# Fitting a nanobody to a DUF1795 protein

How can one binding surface suit both oily rings and charged side chains? This site on the DUF1795 domain-containing protein from *Nonomuraea phyllanthi* mixes prolines and tryptophans, which favor burial, with arginines, which are costly to take out of water without polar partners. All structures and binding effects here are computed predictions, not measurements.

Target sequence: MEKPDFGYAVHVPQGWDESLPDMKISPWETARFGDPADRRHNFTVYRAPTPPIWTASETAERVQARLKATGFGEFQITSAEIDGRAGTRLDGVKRDAGRTWAIRQYFVVAHDVCFTLGFGSFMPEEDDWLFTAMAERFEILALA

Starting nanobody: EVQLVESGGGLVQAGGSLRLSCVASGIDIGYFPYAWYRQPPGNERDWVATIADRETYYADSVKGRFTVSRDNAKNTLYLQMNSLEPEDTATYYCWDAQLKIWGQGTLVTVSS

The predicted pose of the binder on its target:
Amino acid sequence: MEKPDFGYAVHVPQGWDESLPDMKISPWETARFGDPADRRHNFTVYRAPTPPIWTASETAERVQARLKATGFGEFQITSAEIDGRAGTRLDGVKRDAGRTWAIRQYFVVAHDVCFTLGFGSFMPEEDDWLFTAMAERFEILALA
Amino acid sequence: EVQLVESGGGLVQAGGSLRLSCVASGIDIGYFPYAWYRQPPGNERDWVATIADRETYYADSVKGRFTVSRDNAKNTLYLQMNSLEPEDTATYYCWDAQLKIWGQGTLVTVSS
Repeated sequence: MEKPDFGYAVHVPQGWDESLPDMKISPWETARFGDPADRRHNFTVYRAPTPPIWTASETAERVQARLKATGFGEFQITSAEIDGRAGTRLDGVKRDAGRTWAIRQYFVVAHDVCFTLGFGSFMPEEDDWLFTAMAERFEILALA
Repeated sequence: EVQLVESGGGLVQAGGSLRLSCVASGIDIGYFPYAWYRQPPGNERDWVATIADRETYYADSVKGRFTVSRDNAKNTLYLQMNSLEPEDTATYYCWDAQLKIWGQGTLVTVSS
């Protein structure tokens, strides 16, 4: 699935649907994807202008700090490669009443923007292979 | 504990001005997107304005009268409201669009 107006292409599983973004509510969110038959997981692509001095790693650290303030923890920041470019992966969880919501976010800077591949799951161990495969298939398109 | 606390509401005459503030605590607002909403009495919340990095967006009903801004040093967002009309009467809310967190609201009453 290509998003040429946003400069990327994604590969989502068969049967997943796309929710259109409301730019008034979430101006950096370009697409949301989820499985209507299983709401345990989702995938969101953000496209944001990056401050001139922020790398993917610095962006991840600032996002981590904001998530920590809302009750996420158990963070890990690791290196990643997205479409042949150096990027950063942020993992974290929020635990509440015996439920765990796990996040995995990939940050990659290209063309003066930061792309964020935001994955979420209530069953992160079962979805690890899927999120890895989807991140590996993300493509940054050339500017038109 | 993350909180967004609006202030600056009150009673104002039609044609007047108010500046609303939204002070964030427990997080840094940075360049992350924030919006103002308002809820007129007996109605749903309506979008008013958004600031994302240096870009601003406005509902048609407030365009040219309202200005959204931020001061990162004070961790504060502002809504400057000019040429107020009775139809602007509402509770105004600040919204963190990334974390999906609402403020507590501040009441603006515009009398004719």

Numbering is sequential along each chain, not by an antibody scheme. Each design is made from the best so far, called the reference.

## p.Ala52Gly and p.Lys100Asp

What happens when p.Ala52Gly trims CDR2 and p.Lys100Asp reverses a CDR3 charge? Predicted affinity falls sharply. In the reference, Ala52 rests against target Pro27 and Trp28, while Lys100 grazes target Ile25, Ser26 and Glu29. The variant has no reliable pose. Lost packing or repulsion from that glutamate could be responsible, and neither change is kept.

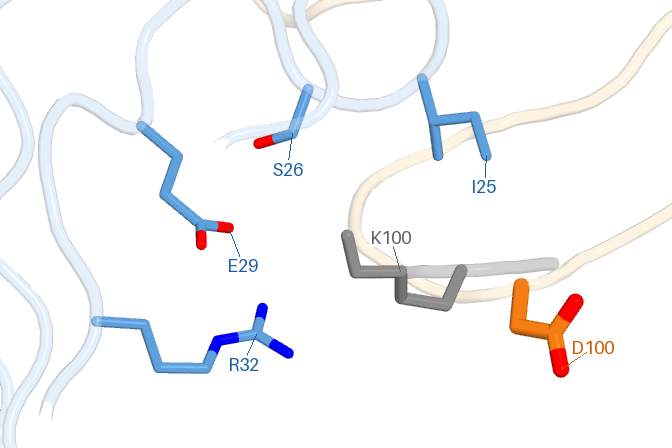
Close-up of p.Lys100Asp, with the old side chain gray, the new one orange, and target Ile25, Ser26, Glu29 and Arg32 blue. Only one of the repeated predictions is pictured each time, with dashes for its possible hydrogen bonds; the text counts only contacts that most of the models share.

## p.Asp28Glu and p.Gly30Ser

Do p.Asp28Glu and p.Gly30Ser, a longer acid and an added hydroxyl in CDR1, matter? They bring a predicted gain, and this design becomes the reference. Residue 28 keeps its backbone hydrogen bond to target Arg66, and residue 30 still lacks a steady partner. Nearby, binder Tyr31 gains packing against target Trp28 and a hydrogen bond to the backbone of target Pro49, suggesting that the pair repositions the loop.

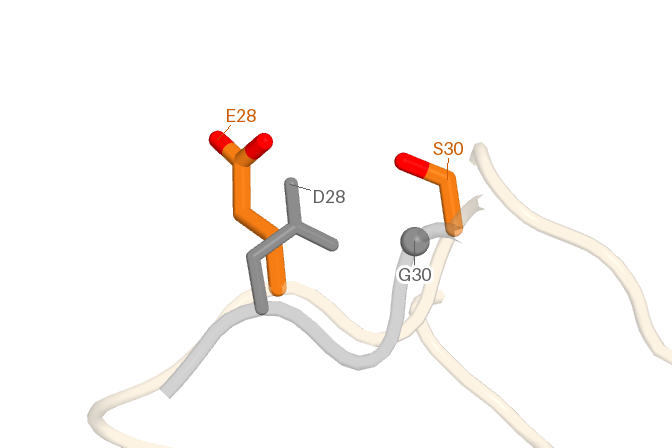
The changes p.Asp28Glu and p.Gly30Ser, with no target residue close enough to draw.

## p.Leu99Ala

What does shortening a CDR3 side chain with p.Leu99Ala do? Predicted affinity falls, so leucine stays. Leu99 lies against Arg66 and Thr70 on the target's helix, which alanine hardly reaches. Binder Tyr34 also loses its hydrogen bond to that arginine. A new salt bridge from binder Glu28 to target Arg62 apparently cannot compensate.

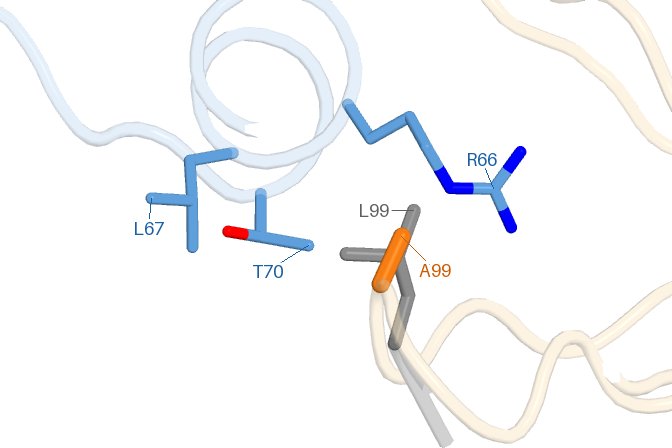
The change p.Leu99Ala beside target Arg66, Leu67 and Thr70.

## p.Asp96Gly and p.Ile101Thr

How does CDR3 respond to p.Asp96Gly with p.Ile101Thr? The predicted loss is large, and both are dropped. Asp96 forms a salt bridge with target Arg66, whereas Ile101 only brushes target Thr70. Removing the charge is the likelier cause, but the changes come together and the variant cannot be placed confidently.

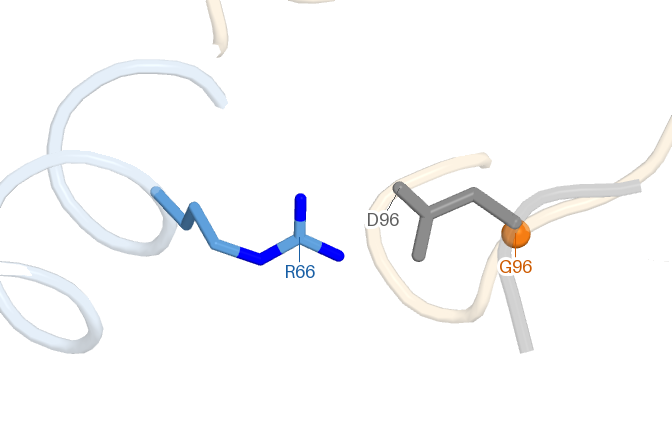
The change p.Asp96Gly, laid onto the reference pose, with target Arg66.

## p.Gln98Phe

Suppose p.Gln98Phe trades a CDR3 amide for an aromatic ring: what follows? The change is predicted to be deleterious and is set aside. Gln98 hydrogen-bonds to target Arg66; phenylalanine instead leans on target Val63, and binder Phe32 gains contact with target Trp28. A polar partner for the arginine seems worth more than this extra packing.

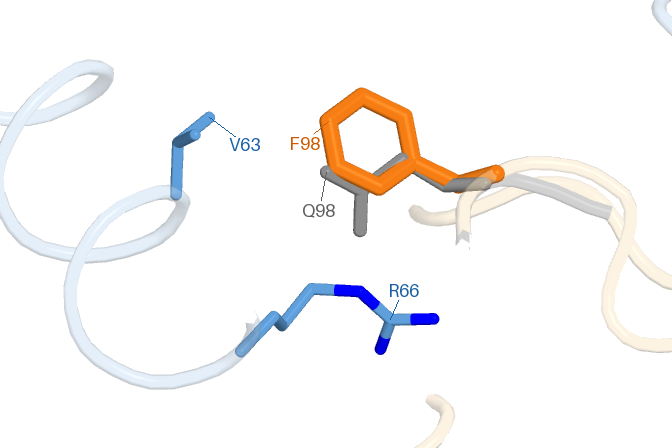
The change p.Gln98Phe near target Val63 and Arg66.

## p.Tyr34Arg and p.Asp96Thr

What about p.Tyr34Arg in CDR1 alongside p.Asp96Thr in CDR3? Predicted affinity falls steeply, and the reference stands. Both original residues engage target Arg66, Tyr34 by a hydrogen bond and Asp96 by a salt bridge. No dependable pose emerges, but removing an acid while adding a positive charge plausibly makes this region inhospitable to the target's arginine.

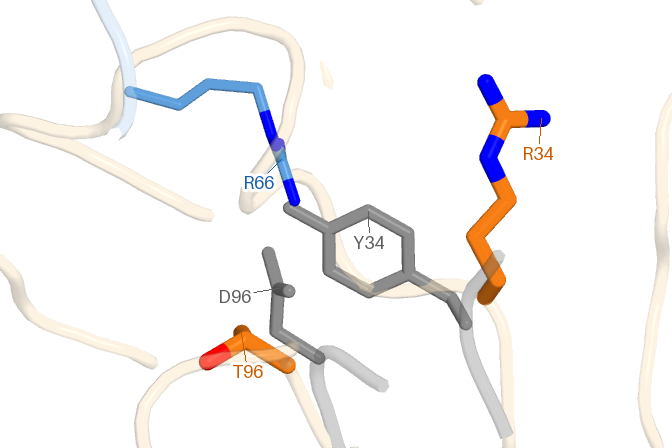
The changes p.Tyr34Arg and p.Asp96Thr, overlaid on the reference pose, with target Arg66.

## p.Tyr31Leu

Can a branched hydrocarbon replace a CDR1 ring, as in p.Tyr31Leu? The result is a large predicted loss, so tyrosine remains. Tyr31 nestles among target Trp28, Pro51 and Trp54 and hydrogen-bonds to the target backbone at Pro49. Leucine has neither a flat face nor a hydroxyl, which may explain why this design finds no convincing pose.

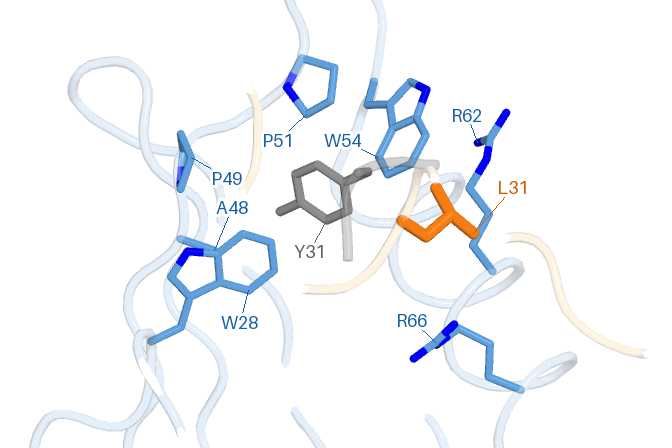
The change p.Tyr31Leu on the reference pose, with target residues including Trp28, Pro49, Pro51 and Trp54.

## p.Tyr31His

And a smaller, polar ring there, with p.Tyr31His? Predicted affinity falls, though less than with leucine, and the reference holds. His31 touches target Ile53 and Trp54 but gives up target Trp28, Pro49 and Pro51. Binder Asp53 also leaves target Pro49, while binder Glu28 and Phe32 pick up target Arg62 and Trp54, respectively. A ring appears to preserve part of tyrosine's role.

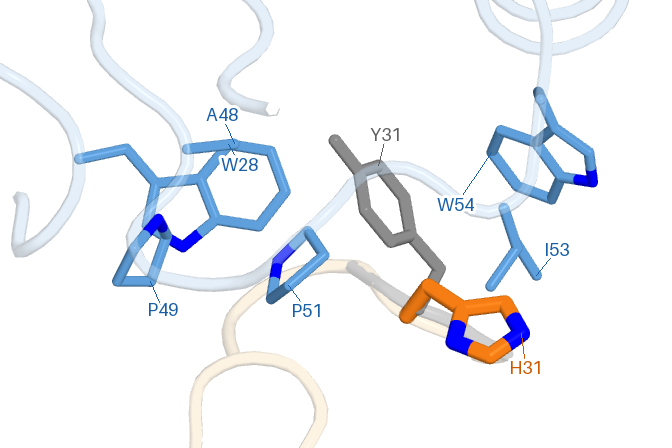
The change p.Tyr31His among target residues including Trp28, Pro51, Ile53 and Trp54.

## p.Gly26Asn and p.Tyr31Leu

What if p.Gly26Asn accompanies p.Tyr31Leu in CDR1? The pair is predicted to be strongly deleterious and is discarded. Gly26 only skims target Ala69, and the variant's contacts are uncertain. Leucine alone already gives a large predicted loss, so the missing tyrosine is probably explanation enough.

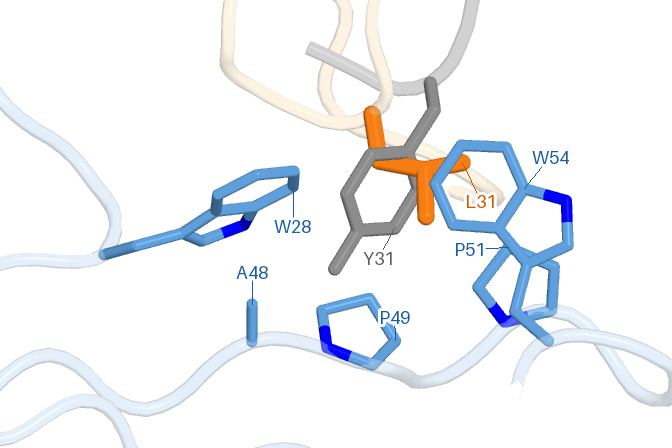
The change p.Tyr31Leu, placed on the reference pose, near target Trp28, Ala48, Pro49, Pro51 and Trp54.

## p.Ala52Ile

How does added bulk in CDR2 fare, with p.Ala52Ile? It brings a predicted loss, and alanine is retained. In this reference Ala52 contacts target Trp28; isoleucine reaches target Pro27 too, and binder Phe32 gains packing on the same tryptophan. These added contacts do not explain the result, though crowding is possible.

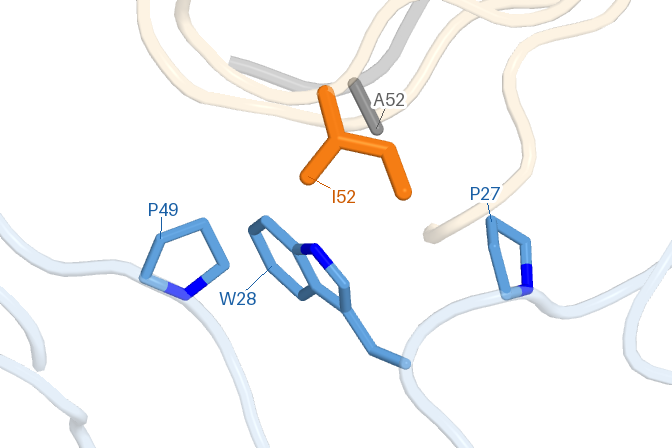
The change p.Ala52Ile beside target Pro27, Trp28 and Pro49.

## p.Tyr31Thr and p.Ala52Pro

Where do p.Tyr31Thr in CDR1 and p.Ala52Pro in CDR2 lead? Predicted affinity falls a long way, and neither carries forward. Both original residues lie against target Trp28, and the variant has no trustworthy pose. Threonine is probably too short to reproduce tyrosine's contacts, and proline may distort its loop, but their effects cannot be separated.

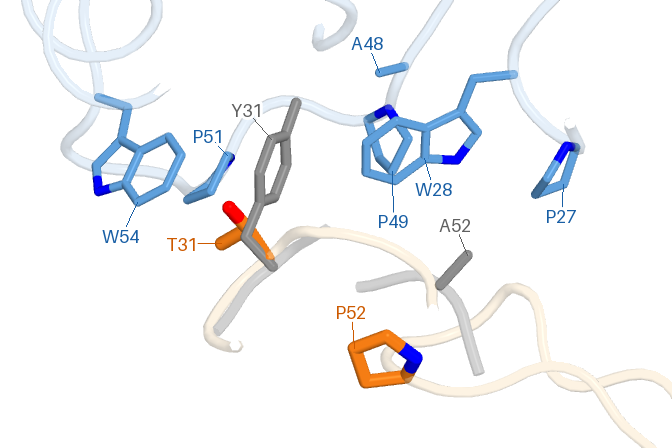
The changes p.Tyr31Thr and p.Ala52Pro on the reference pose, with target residues including Pro27, Trp28 and Trp54.

## p.Trp95Asn

What comes of exchanging a large CDR3 ring for a small amide, with p.Trp95Asn? Predicted affinity rises, making this the reference. Trp95 hydrogen-bonds to the backbone of target Ile25, whereas Asn95 has no lasting target contact. Binder Ala52 and Tyr57 gain packing on target Pro27 and Lys24, respectively, while binder Glu28 and Tyr34 lose their hydrogen bonds to target Arg66. Less bulk may let CDR2 settle against the target loop, although the contacts alone give no clear explanation.

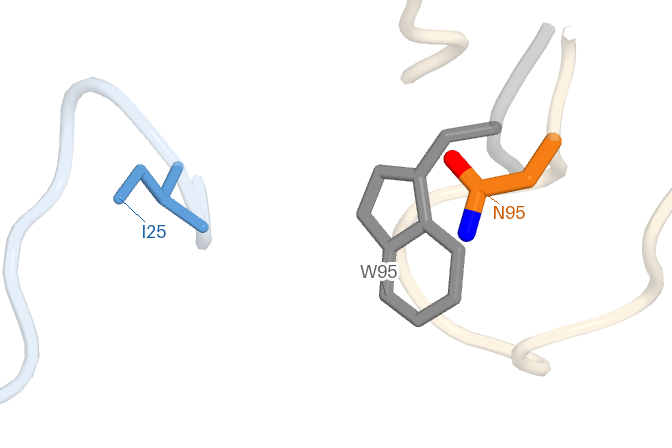
The change p.Trp95Asn near target Ile25.

## p.Tyr34His and p.Lys100Asn

How do p.Tyr34His in CDR1 and p.Lys100Asn in CDR3 compare with this reference? Together they give a predicted loss and are not adopted. Either ring at 34 only grazes target Arg66, and Asn100 loses lysine's faint contact with target Ser26. Binder Tyr57 gains packing on target Pro27. Such small shifts leave the outcome unexplained.

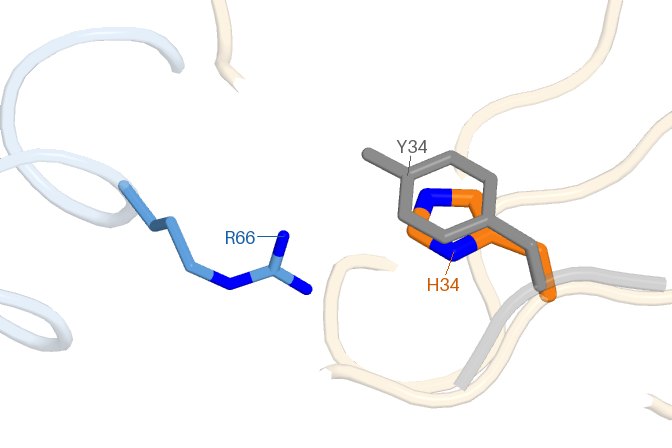
The change p.Tyr34His beside target Arg66.

## p.Asp53Tyr and p.Asn95Trp

What if p.Asp53Tyr adds a ring to CDR2 while p.Asn95Trp restores one to CDR3? The combination is predicted to be neutral, leaving the reference in place. Tyr53 keeps aspartate's contact with target Pro49 and adds target Pro51. Trp95 again engages target Ile25, and binder Glu28 and Tyr34 regain their bonds to target Arg66. Binder Tyr37 replaces Thr50 in bonding to the backbone of target Lys24, and binder Ala52 loses target Pro27. Since tryptophan is the less favored residue at 95 when tested alone, Tyr53 may be offsetting it.

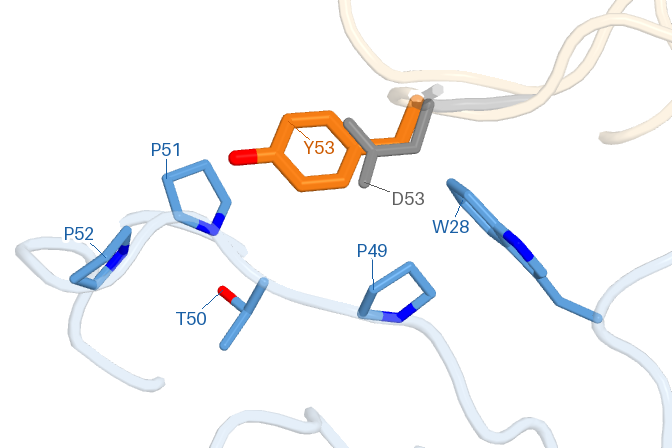
The change p.Asp53Tyr with target residues including Trp28, Pro49 and Pro51.

## p.Ala97Ile

Does a larger hydrophobic residue in CDR3, p.Ala97Ile, make a difference? Predicted affinity is about the same, so alanine stays. Ala97 lightly touches target Ile25 and Pro27. Isoleucine sits against target Ser26, but binder Gln98 loses its hydrogen bond to target Arg66, and the two effects may cancel.

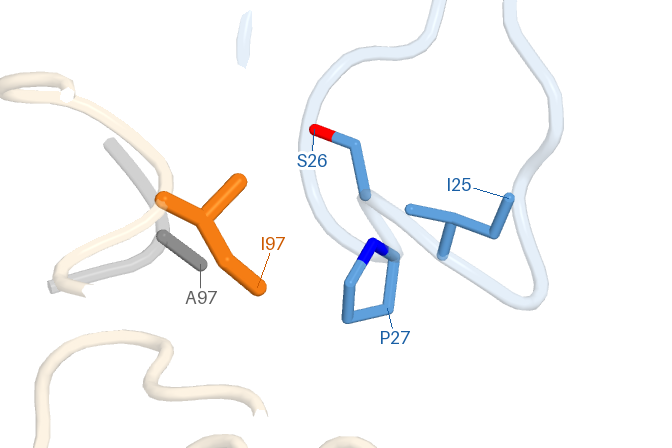
The change p.Ala97Ile beside target Ile25, Ser26 and Pro27.

## What this target wants from a binder

The best design carries p.Asp28Glu, p.Gly30Ser and p.Trp95Asn. Its predicted gain over the start is large, and its interface is modelled with moderate confidence.

Final sequence: EVQLVESGGGLVQAGGSLRLSCVASGIEISYFPYAWYRQPPGNERDWVATIADRETYYADSVKGRFTVSRDNAKNTLYLQMNSLEPEDTATYYCNDAQLKIWGQGTLVTVSS

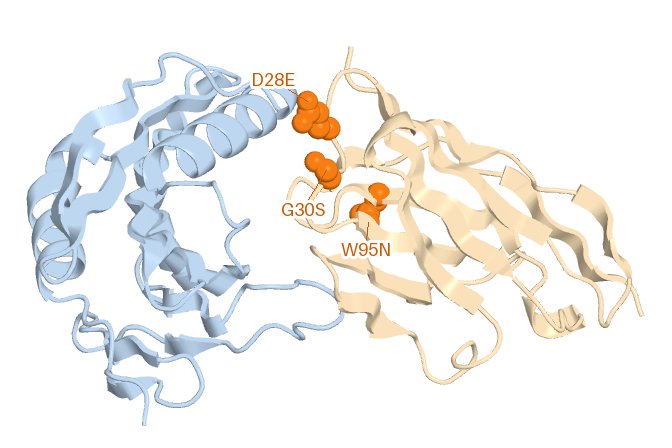
The whole final complex, with the target pale blue, the binder pale orange and side chains that differ from the start as orange spheres.

The predictions favor tyrosine at binder position 31, its ring against target Trp28, Pro51 and Trp54 and a hydrogen bond reaching the target backbone. Around target Arg66 they favor an amide at 98, leucine's nonpolar reach at 99 and, judging from paired changes, an acid at 96. Binder Ile27 and Phe32 add packing there, while binder Pro33, Trp47, Thr50 and Tyr57 meet the target loop from Lys24 to Trp28, though these positions are untested.

The predictions also prefer modest size at two binder positions: alanine over isoleucine at 52, and asparagine over tryptophan at 95. They argue against replacing the tyrosine at 31, stripping polar partners from 96 and 98, or adding bulk merely to make more contacts.